Editing an antibody against PurS

An acidic protein surface poses a chemical problem: a binder must cover carboxylates that are comfortable in water and supply polar partners in return. This site combines such groups with a helix face and an exposed strand edge. It belongs to PurS, a phosphoribosylformylglycinamidine synthase subunit from Dadabacteria bacterium.

Target sequence: MKQFSVKIEVKLKPVVLDPQGKAVLNALSGLGFSGVSDARVGKIVELTMEGASADEVGRKADEMCRKLLSNPVIEDSSVEITEK

Starting antibody Fv: VH: EVQLQESGPSLVKPSQTLSLTCSVTGDSITSNDWSWIRKFPGNKLEYMGYIMYHGVKVYHPSLKSRISITRDTSKNQYYLQLNSVTTEDTATYYCARKALDYWGQGTSVTVSS VL: DIVLTQSPATLSVTPGDSVSLSCRASQSVGNELHWYQQKSHESPRLLIKYTSQSLSGIPSRFSGSGSGTDFTLSINSVETEDFGMYFCQQDYSDAKTFGGGTKLEIK

The predicted pose of the binder on its target:
């Protein structure tokens, strides 16, 4: 069994309203930061996974995104794998 | 028949990002896995990474901090980005199907001031 | 990483000679060793996959053998079109690697 570093980024699709991003933008304005016209918030999930191959780990990570880590209707996910 | 063709700049300055495009015809990029390989002066070949049919990316550990492989399925293209380049990144860059049975013609990239 | 050591680095031959190119792996790669040819100003071309499997469009004078750590590419009766670089490559590991190459040259 090999170990893999798996980095998953989840972001709202560009056309989807981001209430958390808007809250951040308003807070920045309230603190006196000018020149900020937009803010969007996403998340990063970092996993250490075991598997026989990067292909196996990749398939499982893709499934995790579809079932739990992202909502494919409103979010895009990106998965990057490296062997440790 | 599957054909691959690399395109992008032939000269990049140190510390900049190298960006290359691979255009694929004769196969859908969502039906296979696709690689980037480079050949250094002195004939040393290095496998850089690949993007899987469902979009998951696999990178060589030595490049993890600098490499990004992405794709645009509507254009049937996939891309290489290599950040913070140095003269040691001077090489001929190839795109290839993961089985390494079909290769592009290669594009020569020089990293120089 | 699995290191592939190719020997000799250069092989000088006359057309019509038969030659063998060696590739030694630092650990066993089973049969997951492949051979490529690269002529001047061309991209690599897959010659032999999985140690000994032929491919369509590759002349029958090319053959492969070996197992584990020791592999050989044989060219029976070298033709002028065969001169160039030859590389072995393993994908037993997900960190795929290439050998340093053997240059096949005239004379």
């Amino acid at each position: 069994m090999k170990q893999f570093s798996v980095k998953i980024e989840v972001k709202l699709k560009p056309v989807v309203l981001d209430p958390q991003g808007k809250a951040v933008l308003n807070a920045l304005s309230g603190l006196g930061f000018s020149g900020v016209s937009d803010a969007r918030v996403g998340k990063i999930v970092e996993l250490t996974m075991e598997g026989a191959s990067a292909d196996e780990v990749g398939r499982k990570a893709d499934e995790m995104c579809r079932k739990l880590l992202s909502n494919p209707v409103i979010e895009d996910s990106s998965v990057e794998i490296t062997e440790k | 028949e599957v054909q691959l063709q690399e395109s992008g700049p032939s000269l990049v300055k140190p510390s900049q990002t190298l960006s290359l495009t691979c255009s694929v015809t004769g196969d859908s990029i969502t039906s296979n896995d696709w690689s980037w390989i480079r050949k250094f002066p002195g004939n040393k070949l290095e496998y850089m990474g690949y993007i899987m049919y469902h979009g998951v990316k696999v990178y060589h550990p030595s490049l993890k901090s600098r490499i990004s492989i992405t794709r645009d399925t509507s254009k049937n293209q996939y891309y290489l980005q290599l950040n913070s380049v140095t003269t040691e990144d001077t090489a001929t860059y190839y795109c290839a199907r993961k089985a390494l049975d079909y290769w592009g013609q290669g594009t020569s990239v020089t990293v120089s001031s | 990483d699995i290191v592939l050591t190719q020997s000799p680095a250069t092989l000088s031959v006359t057309p019509g000679d038969s030659v063998s190119l060696s590739c030694r792996a630092s650990q066993s790669v089973g049969n997951e060793l492949h051979w490529y040819q690269q002529k001047s100003h061309e991209s690599p071309r897959l010659l032999i996959k999985y140690t000994s499997q032929s491919l369509s469009g590759i002349p029958s004078r090319f053959s492969g053998s070996g197992s584990g750590t020791d592999f050989t590419l044989s060219i029976n009766s070298v033709e002028t079109e065969d001169f160039g670089m030859y590389f072995c490559q393993q994908d037993y590991s997900d960190a795929k690697t290439f050998g340093g190459g053997t240059k096949l040259e005239i004379k």

However plausible they look, all structures and binding effects here are computed, not measured. Binder residues are labelled heavy or light and numbered sequentially along each chain. Each mutant is built on and compared with the parent sequence, the best design so far.

1. The edits are Y to D at heavy position 50 and D to Y at light position 94. The tyrosine hydrogen-bonds to target D55; the aspartate pairs with target K2, touches S53 and A54, and lies near E83. This variant is predicted to bind far worse. No reliable pose emerges, so neither edit can be singled out.

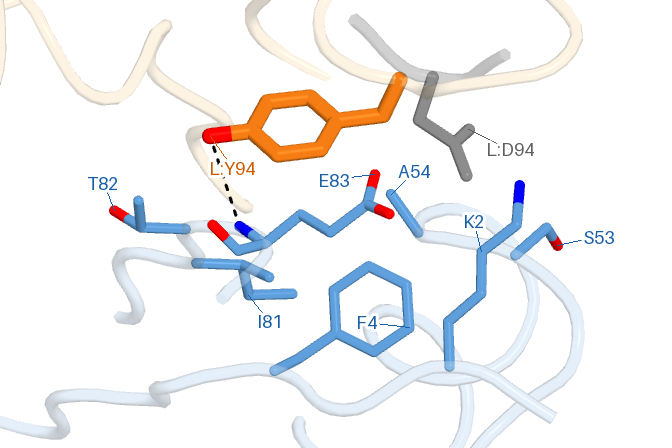
Light D to Y at position 94 near target K2, A54 and E83, with the old side chain gray, the new one orange and target residues blue. Only one of the repeated predictions is pictured each time, with dashes for its possible hydrogen bonds; the text follows the consensus of the predictions, so the two can differ.

2. In CDR-H2, V to P at heavy position 58 accompanies Y to K at heavy position 59. The valine touches target A54, while the tyrosine contacts E80 and pairs backbones with I81. The modelled mutant engages PurS far less strongly than the parent sequence. Its placement is uncertain; proline may distort the pairing strand, or the ring may be missed.

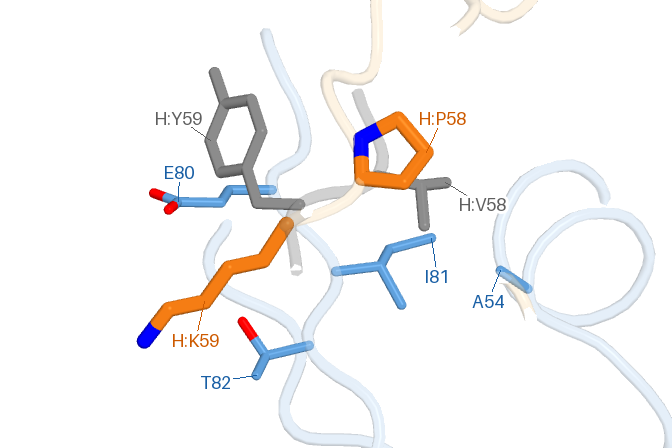
Heavy V to P at position 58 and Y to K at 59, with target A54, E80 and I81.

3. D to L at light position 94 replaces the CDR-L3 aspartate lying near target K2 and E83. Per the model, this greatly impairs recognition. Leucine rests against target F4, A54, T82 and E83 and makes a backbone hydrogen bond to E83. These contacts apparently cannot offset its bulk or the lost salt bridge.

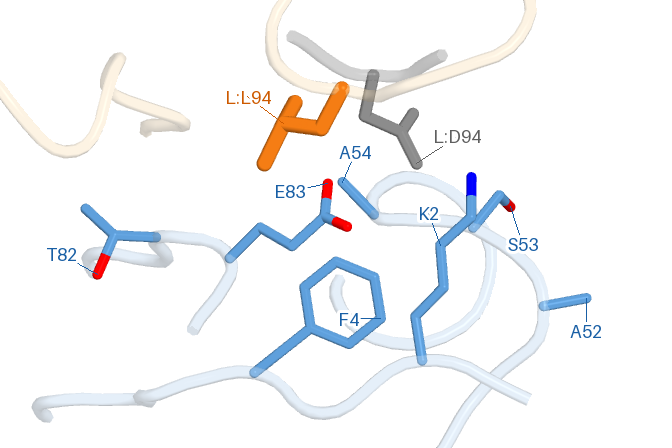
Light D to L at position 94, with target F4, A54, T82 and E83.

4. D to A at light position 94 removes the same carboxylate from beside target K2 and E83. The variant is predicted to bind better and becomes the parent sequence. Alanine's backbone hydrogen-bonds to target E83, as does light S93, while light Y92 settles against target K2. A small neutral residue probably relieves repulsion without crowding the loop.

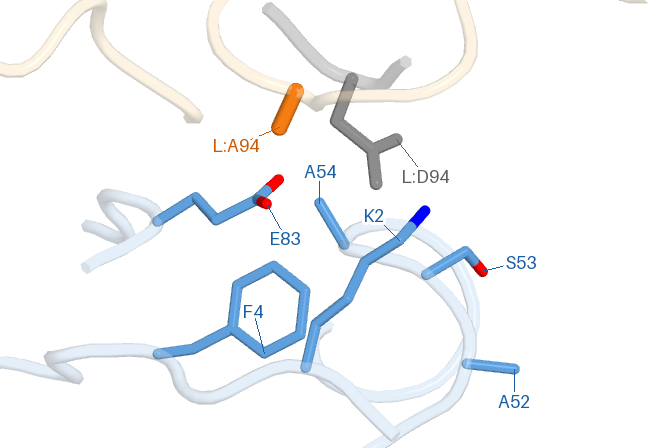
Light D to A at position 94, with target K2, A54 and E83.

5. M to H at heavy position 52 joins S to Y at light position 93. The methionine lies against target D55, and the serine hydrogen-bonds to E83. Computed engagement is far weaker than for the parent sequence. Without a dependable pose, contacts cannot explain the loss.

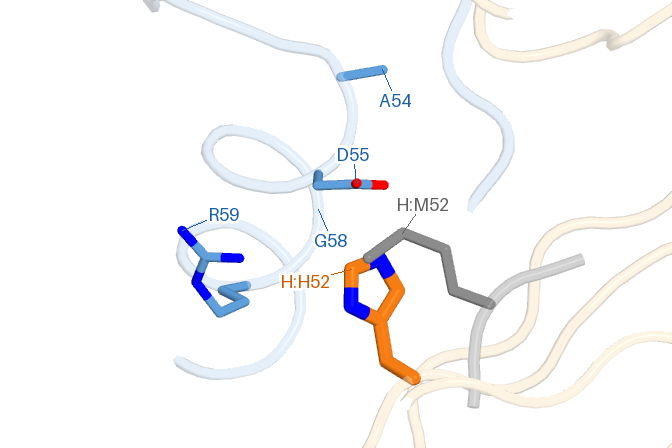
Heavy M to H at position 52, with target D55 and G58.

6. H to D at heavy position 54 comes with G to F at heavy position 55. The histidine touches target D62, and the glycine grazes V79. Per the model, recognition suffers greatly. Phenylalanine reaches target D62 and pairs backbones with V79, but the aspartate finds no lasting partner, and heavy V56 and K57 lose packing. Added charge, bulk or both may displace the loop.

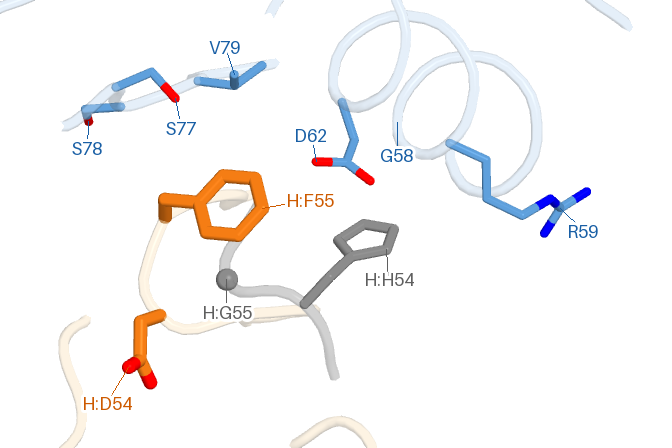
Heavy H to D at position 54 and G to F at 55, with target D62 and V79.

7. Y to D at light position 92 alters a residue that holds target K2 through packing and a backbone hydrogen bond. The variant is predicted to bind about equally and is not kept. Only the backbone bond remains, suggesting that the ring adds little.

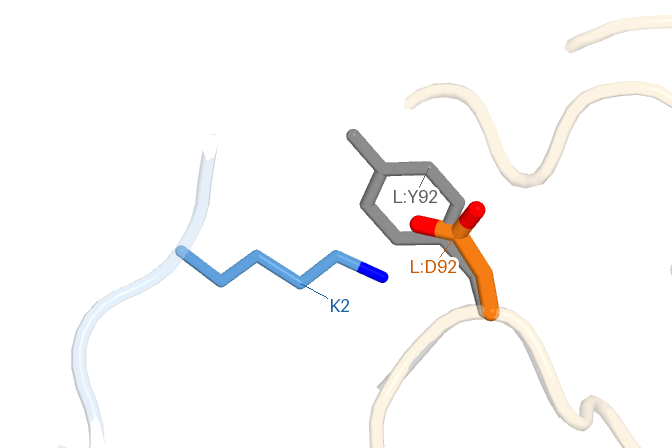
Light Y to D at position 92, with target K2.

8. Y to G at heavy position 59 strips away the ring lying on target E80. The modelled mutant engages far less strongly than the parent sequence. Backbone pairing with target I81 survives, and heavy M52 and P61 gain contacts, so the likely cost is lost ring packing or a floppier strand.

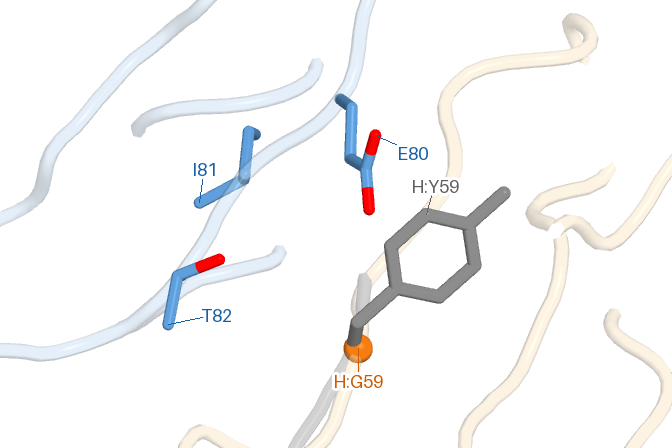
Heavy Y to G at position 59, with target E80 and I81.

9. The edits are H to N at heavy position 54, against target D62, and D to V at light position 91, which has no persistent target contact. Per the model, the pair enhances recognition, and both enter the parent sequence. Asparagine still touches D62, and valine makes no stable contact. Heavy M52 gains target G58, while light S93 loses its bond to target E83. Neither edit can be credited alone.

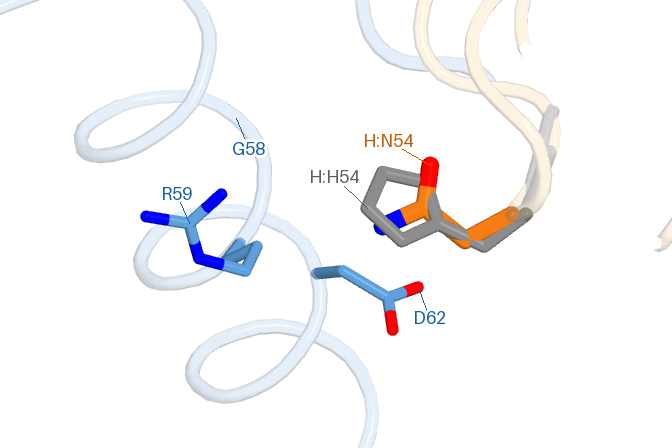
Heavy H to N at position 54, with target G58, R59 and D62.

10. Y to P at heavy position 53 accompanies S to R at light position 93. The tyrosine only brushes target R59, and the serine skims K2 and E83. This variant is predicted to bind worse. Arginine forms a salt bridge with target E83 and bonds to the K84 backbone, while proline holds no contact. Strain in CDR-H2 may outweigh the new bonds.

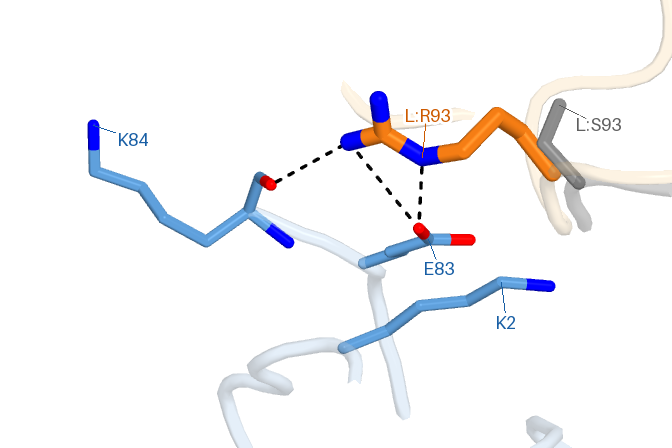
Light S to R at position 93, with target K2, E83 and K84.

11. K to G at heavy position 98 removes a CDR-H3 salt bridge to target D55, while Y to D at light position 92 replaces the ring beside target K2. Computed engagement is about as strong as for the parent sequence, which stays. Glycine loses contact, and aspartate forms a salt bridge with K2. Either the old bridge matters little or the new one compensates.

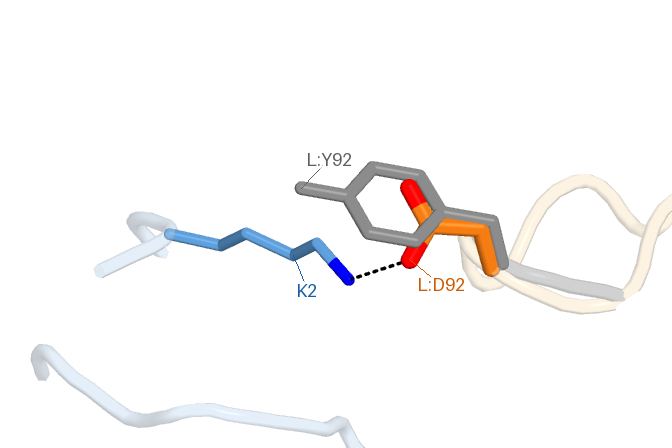
Light Y to D at position 92, with target K2.

12. Y to E at light position 92 swaps the ring on target K2 for a longer acid. Per the model, recognition is essentially unchanged, and the parent sequence stays. Glutamate keeps the backbone bond and adds a salt bridge to K2, perhaps only repaying the cost of shedding water.

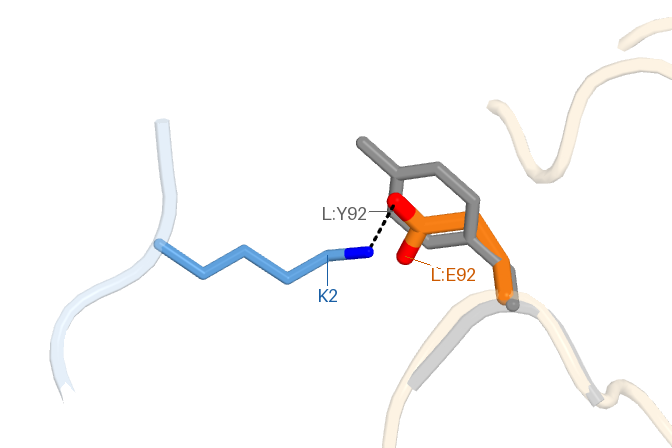
Light Y to E at position 92, with target K2.

13. A to L at light position 94 enlarges a residue that touches and hydrogen-bonds to target E83. The variant is expected to bind worse. Leucine keeps these contacts and adds target T82, but light Y92 stops packing against target K2. This position seems to have little room.

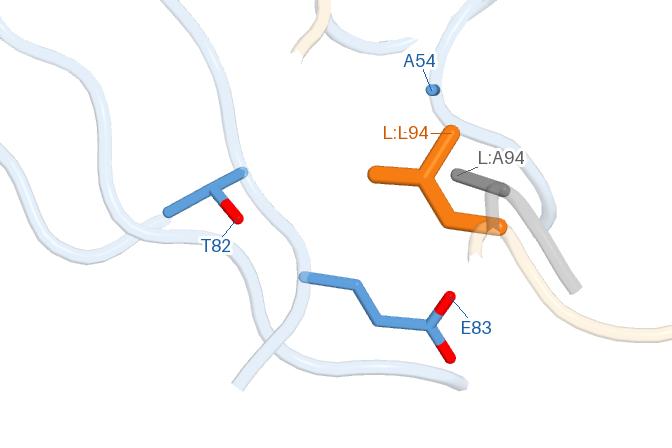
Light A to L at position 94, with target A54, T82 and E83.

14. N to D at heavy position 54 turns the amide against target D62 into an acid. The modelled mutant engages far less strongly than the parent sequence. Aspartate still touches D62, and heavy M52 loses target G58. Since the shape hardly changes, charge repulsion is the likely cause.

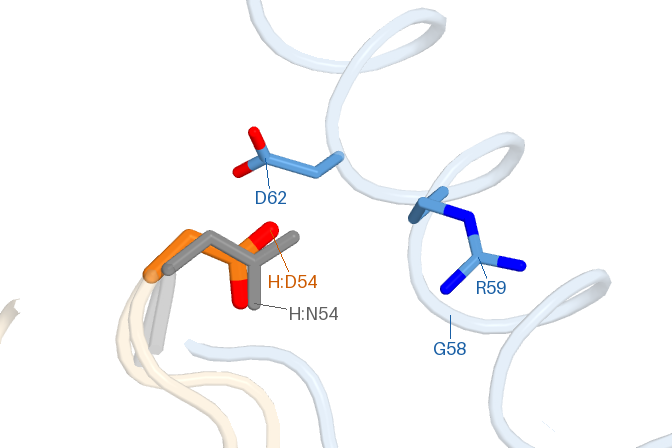
Heavy N to D at position 54, with target G58 and D62.

15. Y to E at heavy position 59 joins S to T at light position 93. The tyrosine covers target E80, and the serine grazes K2 and E83. Per the model, the pair impairs recognition. Threonine rests on target E83, while glutamate keeps the backbone pairing with I81 but sits near E80, which probably repels it.

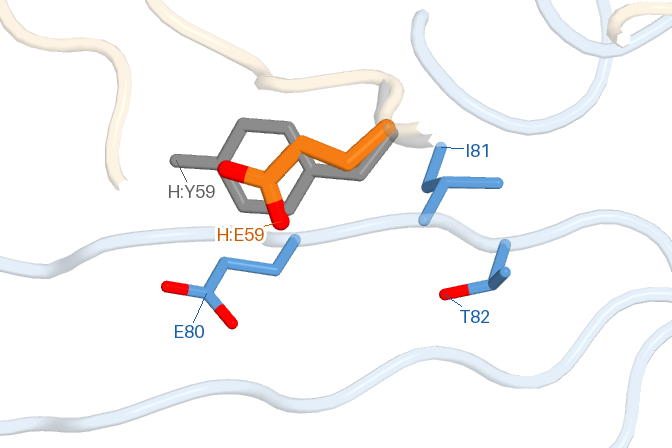
Heavy Y to E at position 59, with target E80 and I81.

16. Y to D at heavy position 59 replaces the ring on target E80 with a short acid. The variant is predicted to bind far worse. Aspartate still touches E80 and pairs with I81, but heavy K57 loses its hydrogen bond to target S78. Neighbouring negative charges plausibly unsettle the strand.

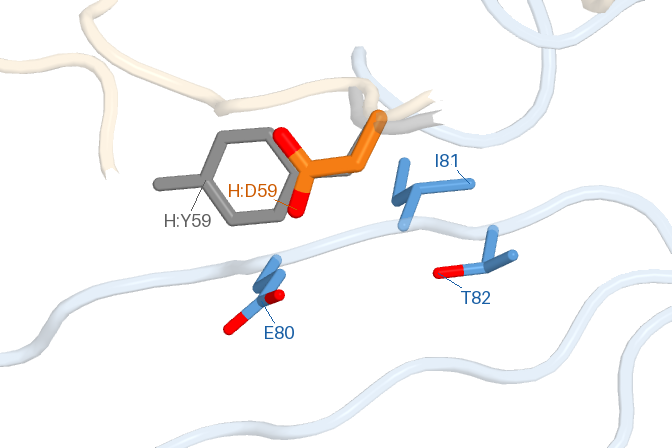
Heavy Y to D at position 59, with target E80 and I81.

17. This mutant carries Y to I at both heavy positions 50 and 53. The first tyrosine hydrogen-bonds to target D55, and the second just reaches R59. Computed engagement is far weaker than for the parent sequence. Neither isoleucine keeps contact; heavy V58 gains target I81, while heavy M52 loses G58. The missing hydrogen bond is a likely contributor, though it is not isolated.

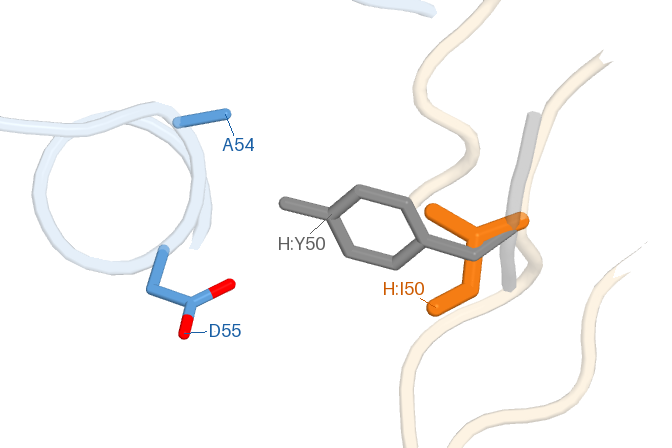
Heavy Y to I at position 50, with target A54 and D55.

18. Y to E at heavy position 59, on target E80, now comes with S to G at light position 93, at the fringe of target K2 and E83. Per the model, recognition is greatly impaired. Glycine scarcely reaches E83, while glutamate keeps its backbone pairing and presses against E80, again suggesting repulsion.

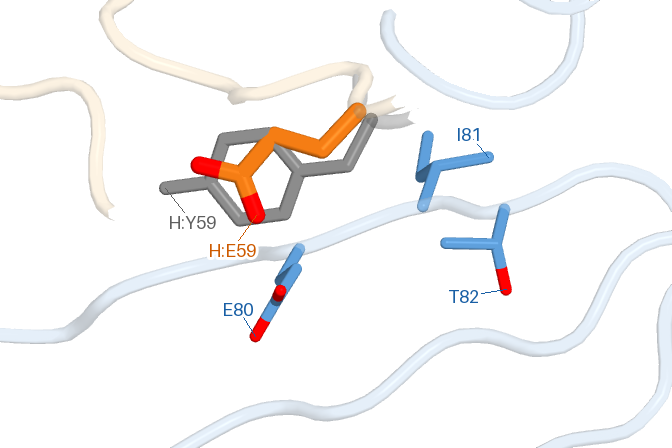
Heavy Y to E at position 59, with target E80, I81 and T82.

The best design is mutant 9, carrying H to N at heavy position 54, D to V at light position 91 and D to A at light position 94. It is predicted to bind far better than the start, with a confidently modelled interface.

Final sequence: VH: EVQLQESGPSLVKPSQTLSLTCSVTGDSITSNDWSWIRKFPGNKLEYMGYIMYNGVKVYHPSLKSRISITRDTSKNQYYLQLNSVTTEDTATYYCARKALDYWGQGTSVTVSS VL: DIVLTQSPATLSVTPGDSVSLSCRASQSVGNELHWYQQKSHESPRLLIKYTSQSLSGIPSRFSGSGSGTDFTLSINSVETEDFGMYFCQQVYSAAKTFGGGTKLEIK

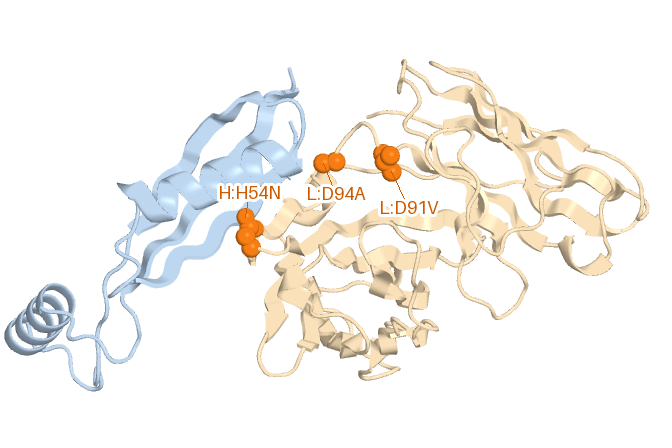
The whole final complex, with the target pale blue, the binder pale orange and side chains that differ from the start as orange spheres.

The predictions favor an interface carried by CDR-H2, where heavy K57 and Y59 pair backbones with target V79 and I81, and heavy M52, V56 and V58 pack against the helix. They favor tyrosine at heavy position 59 over target E80, a neutral residue such as asparagine at heavy position 54 beside target D62, and probably tyrosine at heavy position 50 to hydrogen-bond with target D55.

In CDR-L3, they favor a small neutral side chain at light position 94, while light position 92 accepts tyrosine or either acid, each keeping its backbone bond to target K2. The separate contribution of light V91 is unknown. The edits to avoid are acids facing target D62 or E80, glycine at heavy position 59 and bulk at light position 94.